Interviewer: What is the target?

Designer: A phage gp6-like head-tail connector protein from Marinitoga, possibly just one domain of it. The site spans several helices, nearby loops and the C-terminal tail.

Interviewer: The target sequence is: MVTIDNIKKIMPDEILDQLASDDVNTTDEVLQELIDNATNFINAIFLDFDENFKDEMIRNYVKKELYLNAGKIEEAQMIQESFNVAISQREKQKTSSAGKISYSSASQVFTNDELEKW

The starting design, a 78-residue minibinder, is: SPPLDNLKRRVRFVSRNQGVSEEDIEEVLEKIEEAESLRELINILMDFFSSIPGISRKQAQFITDSLMLTFIRAMARQ

In silico complex, binder last:
Amino acid sequence: MVTIDNIKKIMPDEILDQLASDDVNTTDEVLQELIDNATNFINAIFLDFDENFKDEMIRNYVKKELYLNAGKIEEAQMIQESFNVAISQREKQKTSSAGKISYSSASQVFTNDELEKW
Amino acid sequence: SPPLDNLKRRVRFVSRNQGVSEEDIEEVLEKIEEAESLRELINILMDFFSSIPGISRKQAQFITDSLMLTFIRAMARQ
Repeated sequence: MVTIDNIKKIMPDEILDQLASDDVNTTDEVLQELIDNATNFINAIFLDFDENFKDEMIRNYVKKELYLNAGKIEEAQMIQESFNVAISQREKQKTSSAGKISYSSASQVFTNDELEKW
Repeated sequence: SPPLDNLKRRVRFVSRNQGVSEEDIEEVLEKIEEAESLRELINILMDFFSSIPGISRKQAQFITDSLMLTFIRAMARQ
């Protein structure tokens, strides 16, 4: 399970305060929302991955979203690339007769029918 | 809607940090509110972020994908 304290152990408070600036919410509120979103995303996509791997992916996804929100796009992209590589490596290790997961963009992940739904 | 409100908030936040004027931000937020499909939303975001000076098309795609993935997951939960 990923908590705010887990994030604070890998990122200095000064950096978190800078990246999580929001007119309305505190740093902890922004972090908790990002953790909740990442946890839901990773758990929904990676049902059969071990908890330690998923926790690492959740932490990295939270970092990516923090940098993205702060407008640090190159940093966010580097984290996303590392995330995608780690997923791809784990998919190769778990390869079976089942299909592979790919999510390089929203338009590549969803069918035309799904894209026309609202 | 809560997912749409969240998307608009994130677009505003990222755009301010890229130095986009409040006028241009409000314009894109209105287009987002009026969008009628996920494809239309993706096109609005791609056009908007691609227009920001210093943002490459690859970067615009990255931002758009990140925002839309969160939005689509939130929509699917309801």

How are replacements in the binder judged?

Designer: Each variant is compared with the parent sequence, the best design so far. The structures are models, and all binding effects are computed from them rather than measured.

Interviewer: What does Leu38→Pro/Gln59→Ile do?

Designer: Leu38 packs against target Leu115 and Trp118, with a backbone hydrogen bond to Leu115; Gln59 touches target Ile73. The pair is predicted to weaken binding and is dropped. Packing persists, but that bond disappears, plausibly because proline lacks an amide hydrogen.

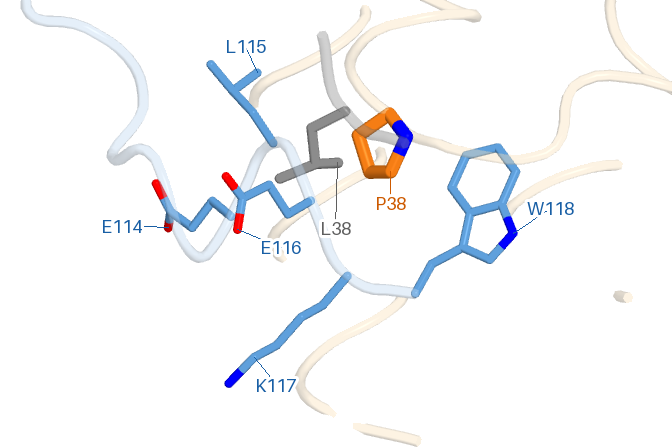
Leu38→Pro near target Leu115, Lys117 and Trp118, with the old side chain gray, the new one orange and target residues blue. Throughout, dashed lines are the polar contacts of just the one model drawn; the text goes by what most predictions agree on, which may be fewer bonds.

Interviewer: And Asp65→Gln?

Designer: Asp65 touches target Ser105 and hydrogen-bonds to the Ala106 backbone. Predicted affinity holds steady. Glutamine rests against target Ala106 and Val109, apparently an even trade, so the parent sequence stays.

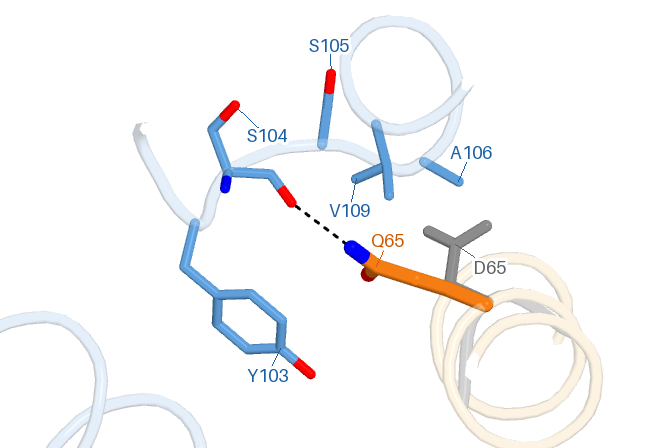
Asp65→Gln near target Ser105, Ala106 and Val109.

Interviewer: What about Ala74→Met?

Designer: Ala74 has no stable target contact. The variant is predicted to bind better and becomes the parent sequence. Methionine only grazes target Glu33 and Asn37, which hardly explains the gain.

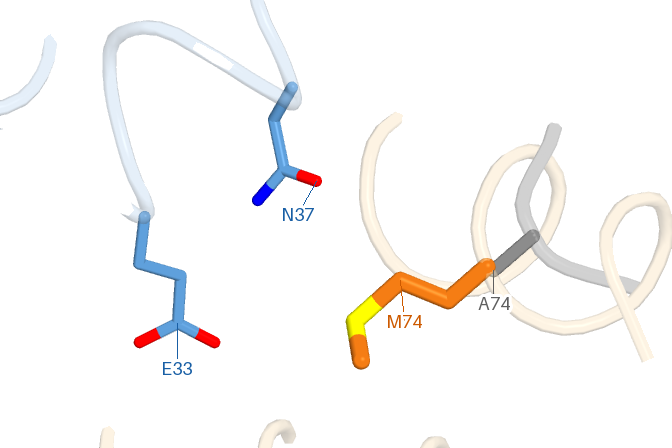
Ala74→Met near target Glu33 and Asn37.

Interviewer: Val14→Ile?

Designer: Val14, in the first helix, lies against target Asn69. Predicted affinity rises, and the replacement is kept. Isoleucine also reaches target Leu68, so its extra carbon probably improves hydrophobic packing.

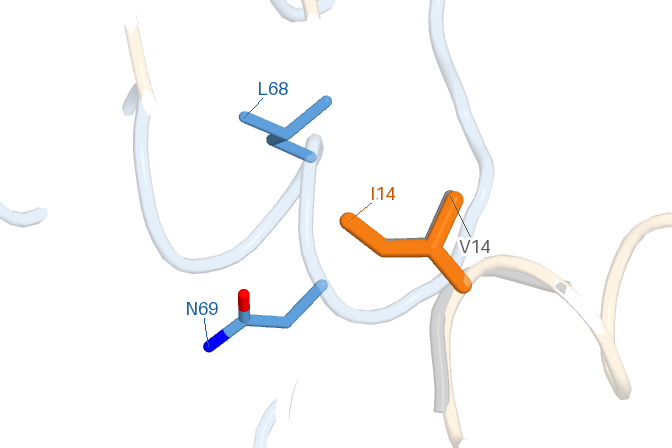
Val14→Ile near target Leu68 and Asn69.

Interviewer: How does Thr70→Arg fare?

Designer: Thr70 hydrogen-bonds to target Glu65. This is predicted to weaken binding, so threonine stays. Arginine forms salt bridges with target Glu33 and Glu65, but binder Arg9 and Arg10 lose theirs to those residues. It seems to compete for partners already taken.

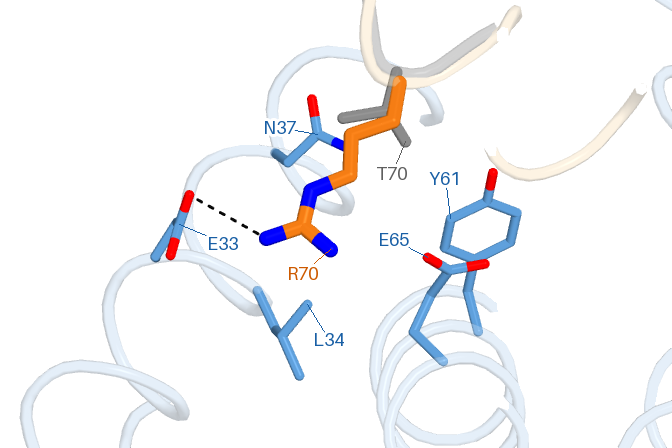
Thr70→Arg near target Glu33 and Glu65.

Interviewer: What happens with Phe13→Ser/Arg73→Asn?

Designer: Phe13 leans on target Asp22 and Asp23; Arg73 hydrogen-bonds to target Asn40 and touches Phe41. Together the replacements are predicted to strengthen binding, and both carry forward. Ser13 hydrogen-bonds to target Asn69, side chain and backbone, and Asn73 to the Asn37 backbone. Small polar groups may suit these spots, though neither replacement can be credited alone.

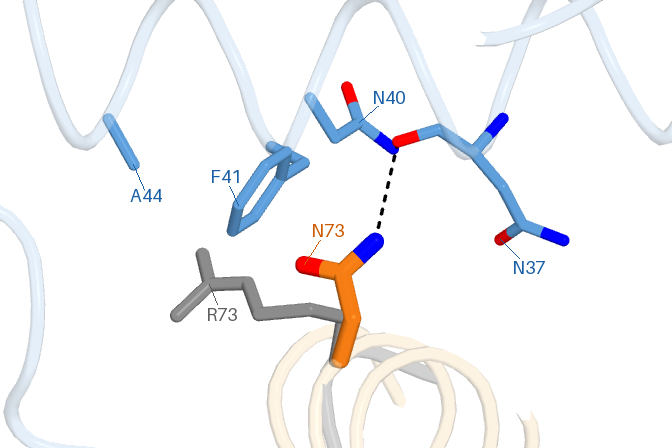
Arg73→Asn near target Asn37, Asn40 and Phe41.

Interviewer: And Arg10→Lys/Arg77→Leu?

Designer: Arg10 forms a salt bridge with target Glu65, and Arg77 packs against target Asn40. Predicted affinity barely moves, so neither is adopted. Lysine keeps the bridge and leucine the packing, which likely explains the tie.

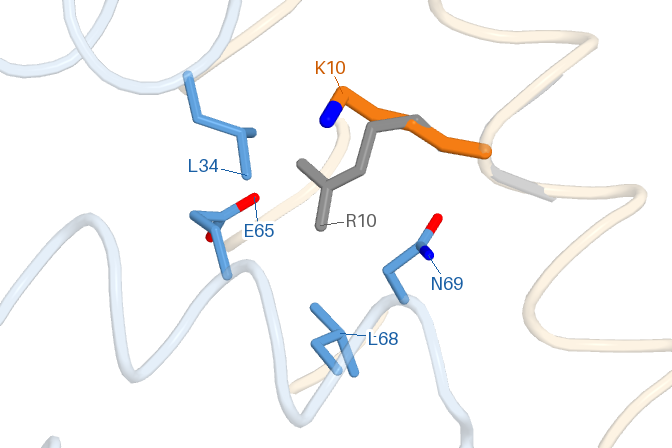
Arg10→Lys near target Glu65 and Asn69.

Interviewer: Leu69→Ala/Thr70→Ser?

Designer: Leu69 sits against target Phe41, while Thr70 now just brushes target Asn37 and Glu65. Binding is predicted to be similar, and the parent sequence stands. Alanine gives up Phe41 and skims target Tyr61; serine hydrogen-bonds to Glu65, perhaps compensating.

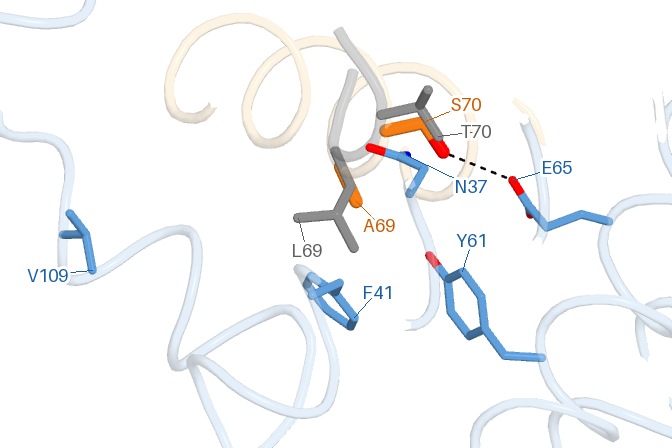
Leu69→Ala/Thr70→Ser near target Phe41, Tyr61 and Glu65.

Interviewer: What does Asn17→Arg do?

Designer: Asn17 hydrogen-bonds to the backbone of target Asn69 and Ala70. With predicted affinity unchanged, asparagine stays. Arginine bonds to the backbone of target Gln18 and Ala70, so either hydrogen-bond donor seems to serve.

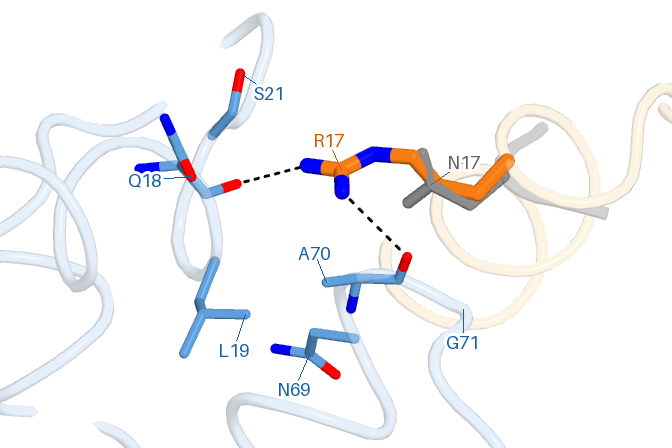
Asn17→Arg near target Gln18, Asn69 and Ala70.

Interviewer: And Glu34→Arg?

Designer: Glu34, in the second helix, has no lasting target contact. The variant is predicted to bind about as well and is set aside. Arginine finds no partner either, so the charge reversal probably goes unfelt.

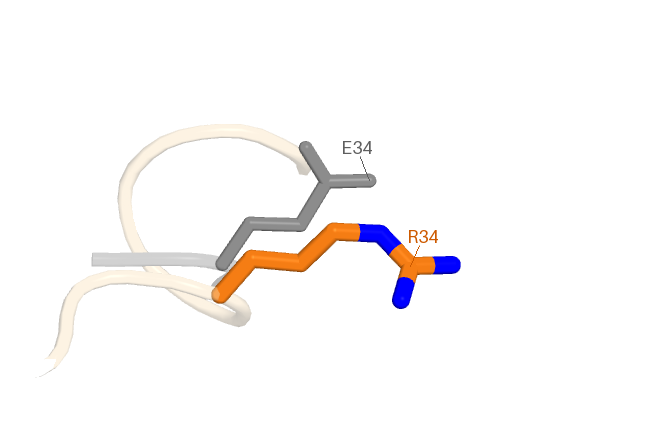
Glu34→Arg, with no target residue close enough to draw.

Interviewer: How about Ser66→Glu/Leu69→Gln?

Designer: Ser66 hydrogen-bonds to target Lys64, and Leu69 contacts target Phe41. Predicted affinity falls, and both are discarded. Glu66 forms a salt bridge with Lys64 but approaches target Glu65, so repulsion may contribute. Gln69 hydrogen-bonds to target Tyr61, yet puts a polar group against Phe41 and Phe110. Either could be responsible.

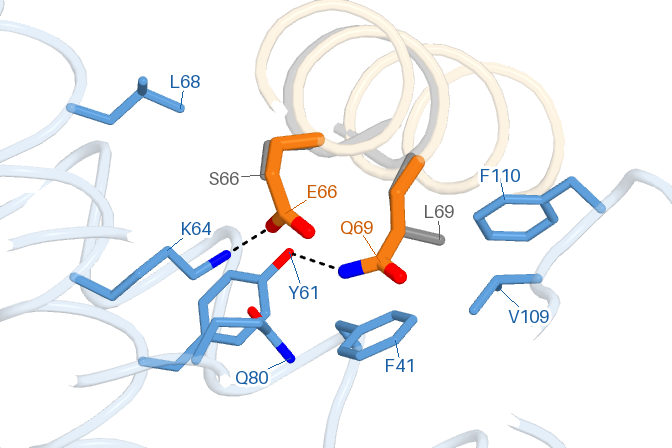
Ser66→Glu/Leu69→Gln near target Phe41, Tyr61 and Lys64.

Interviewer: Gln18→Phe/Leu69→Trp?

Designer: Gln18 hydrogen-bonds to the backbone of target Gly71; Leu69 meets target Phe41. This variant is predicted to bind far worse and is rejected. Phe18 packs on target Gly71 and Ile73 without the bond, and Trp69 on target Phe41 and Val109. The large rings may fit poorly, but the contacts don't establish the cause.

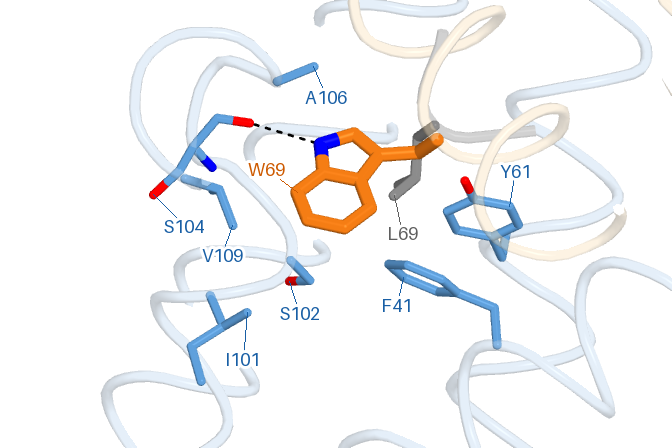
Leu69→Trp near target Phe41, Tyr61 and Val109.

Interviewer: What about Ile42→Ala/Leu69→Ala?

Designer: Ile42 grazes target Leu115, and Leu69 rests on target Phe41. Predicted affinity stays level, leaving the parent sequence in place. Ala42 loses touch with the target and Ala69 only brushes Tyr61, suggesting that the Phe41 contact is dispensable.

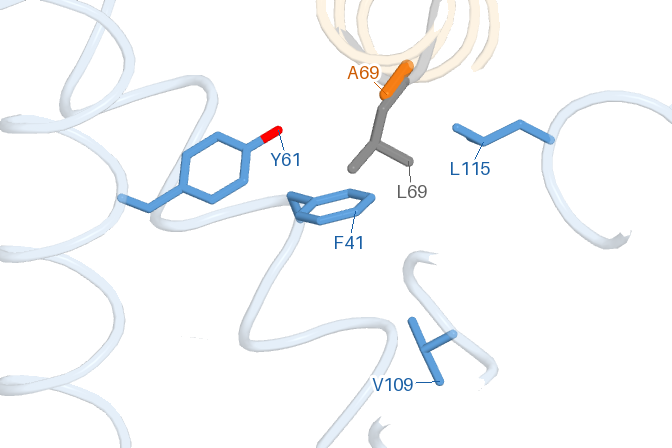
Leu69→Ala near target Phe41 and Tyr61.

Interviewer: And Asn6→Asp/Ser13→Glu?

Designer: Asn6 hydrogen-bonds to target Glu33, and Ser13 to target Asn69. Predicted affinity falls sharply, so neither is kept. Those bonds vanish, leaving Asp6 near Glu33 and Glu13 near target Asp22 and Asp23. Like charges probably repel, though each replacement's share is unknown.

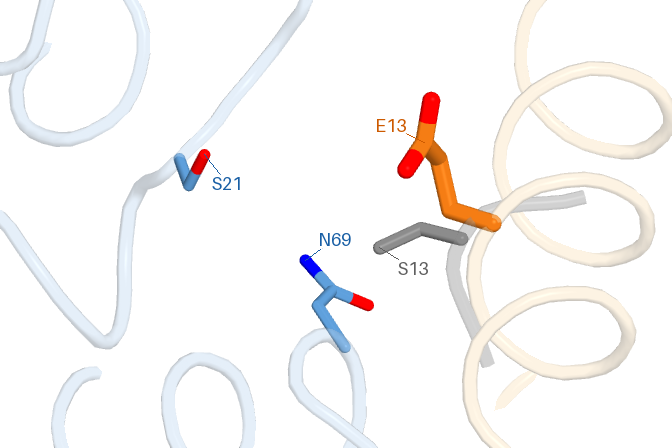
Ser13→Glu near target Ser21 and Asn69.

Interviewer: How does Asn17→Arg/Gln18→Leu do?

Designer: Asn17 bonds to the target backbone at Asn69 and Ala70, and Gln18 at Gly71. No real change in binding is predicted, and the parent sequence remains. Arg17 again finds the backbone of target Gln18 and Ala70, while Leu18 merely skims Gly71 and Ile73. The Gly71 bond therefore looks optional.

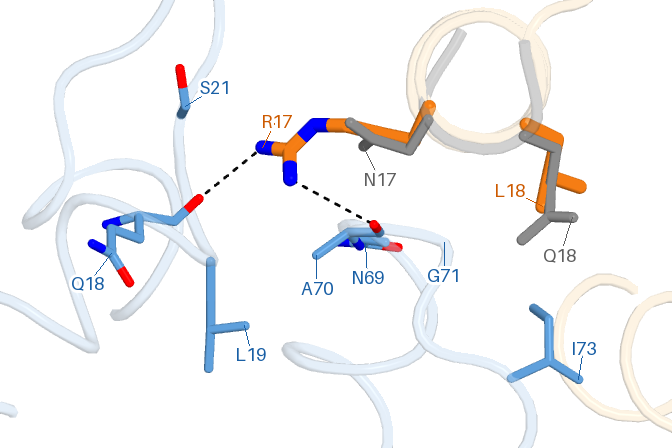
Asn17→Arg/Gln18→Leu near target Gln18, Ala70, Gly71 and Ile73.

Interviewer: Lys58→Glu?

Designer: Lys58 makes only glancing contact with target Gln77. Predicted affinity is much the same, so lysine stays. Glutamate has no steady partner, and presumably little is lost.

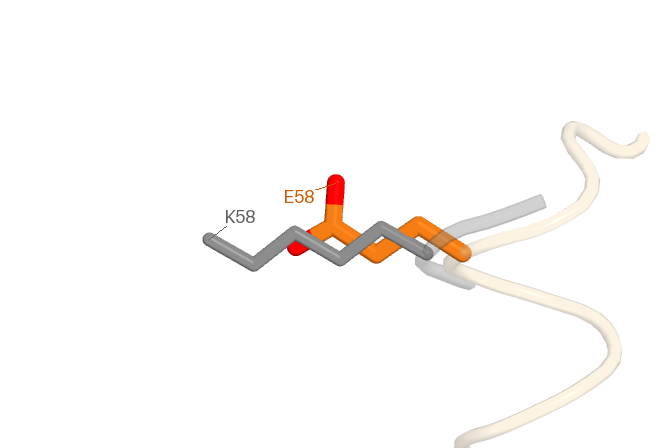
Lys58→Glu, with no target residue within drawing range.

Interviewer: What does Ile42→Ala do alone?

Designer: Ile42 lightly touches target Leu115. The variant is predicted to bind comparably and isn't adopted. Alanine loses that contact, which seems to contribute little.

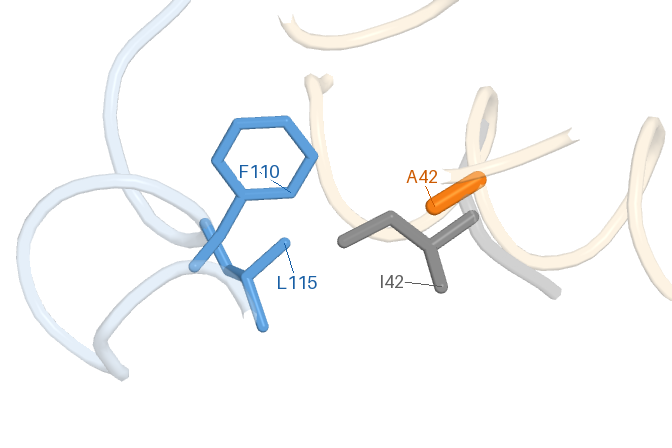
Ile42→Ala near target Phe110 and Leu115.

Interviewer: And Glu36→Arg?

Designer: Glu36, in a loop, brushes target Trp118. Predicted affinity is essentially unchanged, and glutamate stays. Arginine is just as marginal there, so charge appears to matter little.

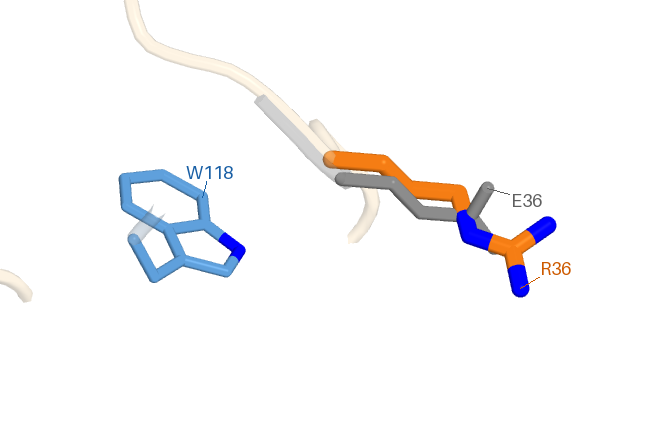
Glu36→Arg near target Trp118.

Interviewer: Which design is best overall?

Designer: The one carrying Phe13→Ser/Val14→Ile/Arg73→Asn/Ala74→Met. Its modelled interface is confident, and it is predicted to bind far better than the starting design.

Its sequence is: SPPLDNLKRRVRSISRNQGVSEEDIEEVLEKIEEAESLRELINILMDFFSSIPGISRKQAQFITDSLMLTFINMMARQ

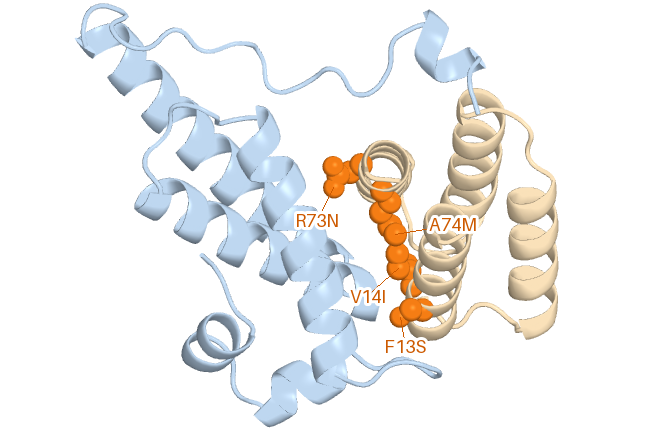
The whole final complex, with the target pale blue, the binder pale orange and side chains that differ from the start as orange spheres.

Interviewer: What does this target want from a binder?

Designer: The predictions favor a first helix that meets the target's acids with positive or neutral polar groups. Binder Arg9, Arg10 and Arg16 pair with target Glu33, Glu65 and Asp23, and lysine appears adequate at 10. Asn6, Ser13 and Asn17 supply hydrogen bonds, while isoleucine at 14 reaches target Leu68.

In the fourth helix, the modelled interface uses hydrophobic Phe62 and Ile63 against target Ile73, and Met68 and Ile72 against Phe110. Small polar Ser66 and Asn73 bond to target Lys64 and Asn37, and methionine is favored at 74 for unclear reasons. Binder Leu4, Leu41 and Phe71 pack around target Trp118, while Leu38 and Arg39 hold the tail's backbone. Binder positions 34, 36, 42 and 58 look tolerant.

The predictions argue against arginine at 70, where it seems to disrupt existing salt bridges. Judging only from paired replacements, they also discourage acids at 6, 13 and 66, proline at 38, glutamine at 69, and large aromatics at 18 and 69.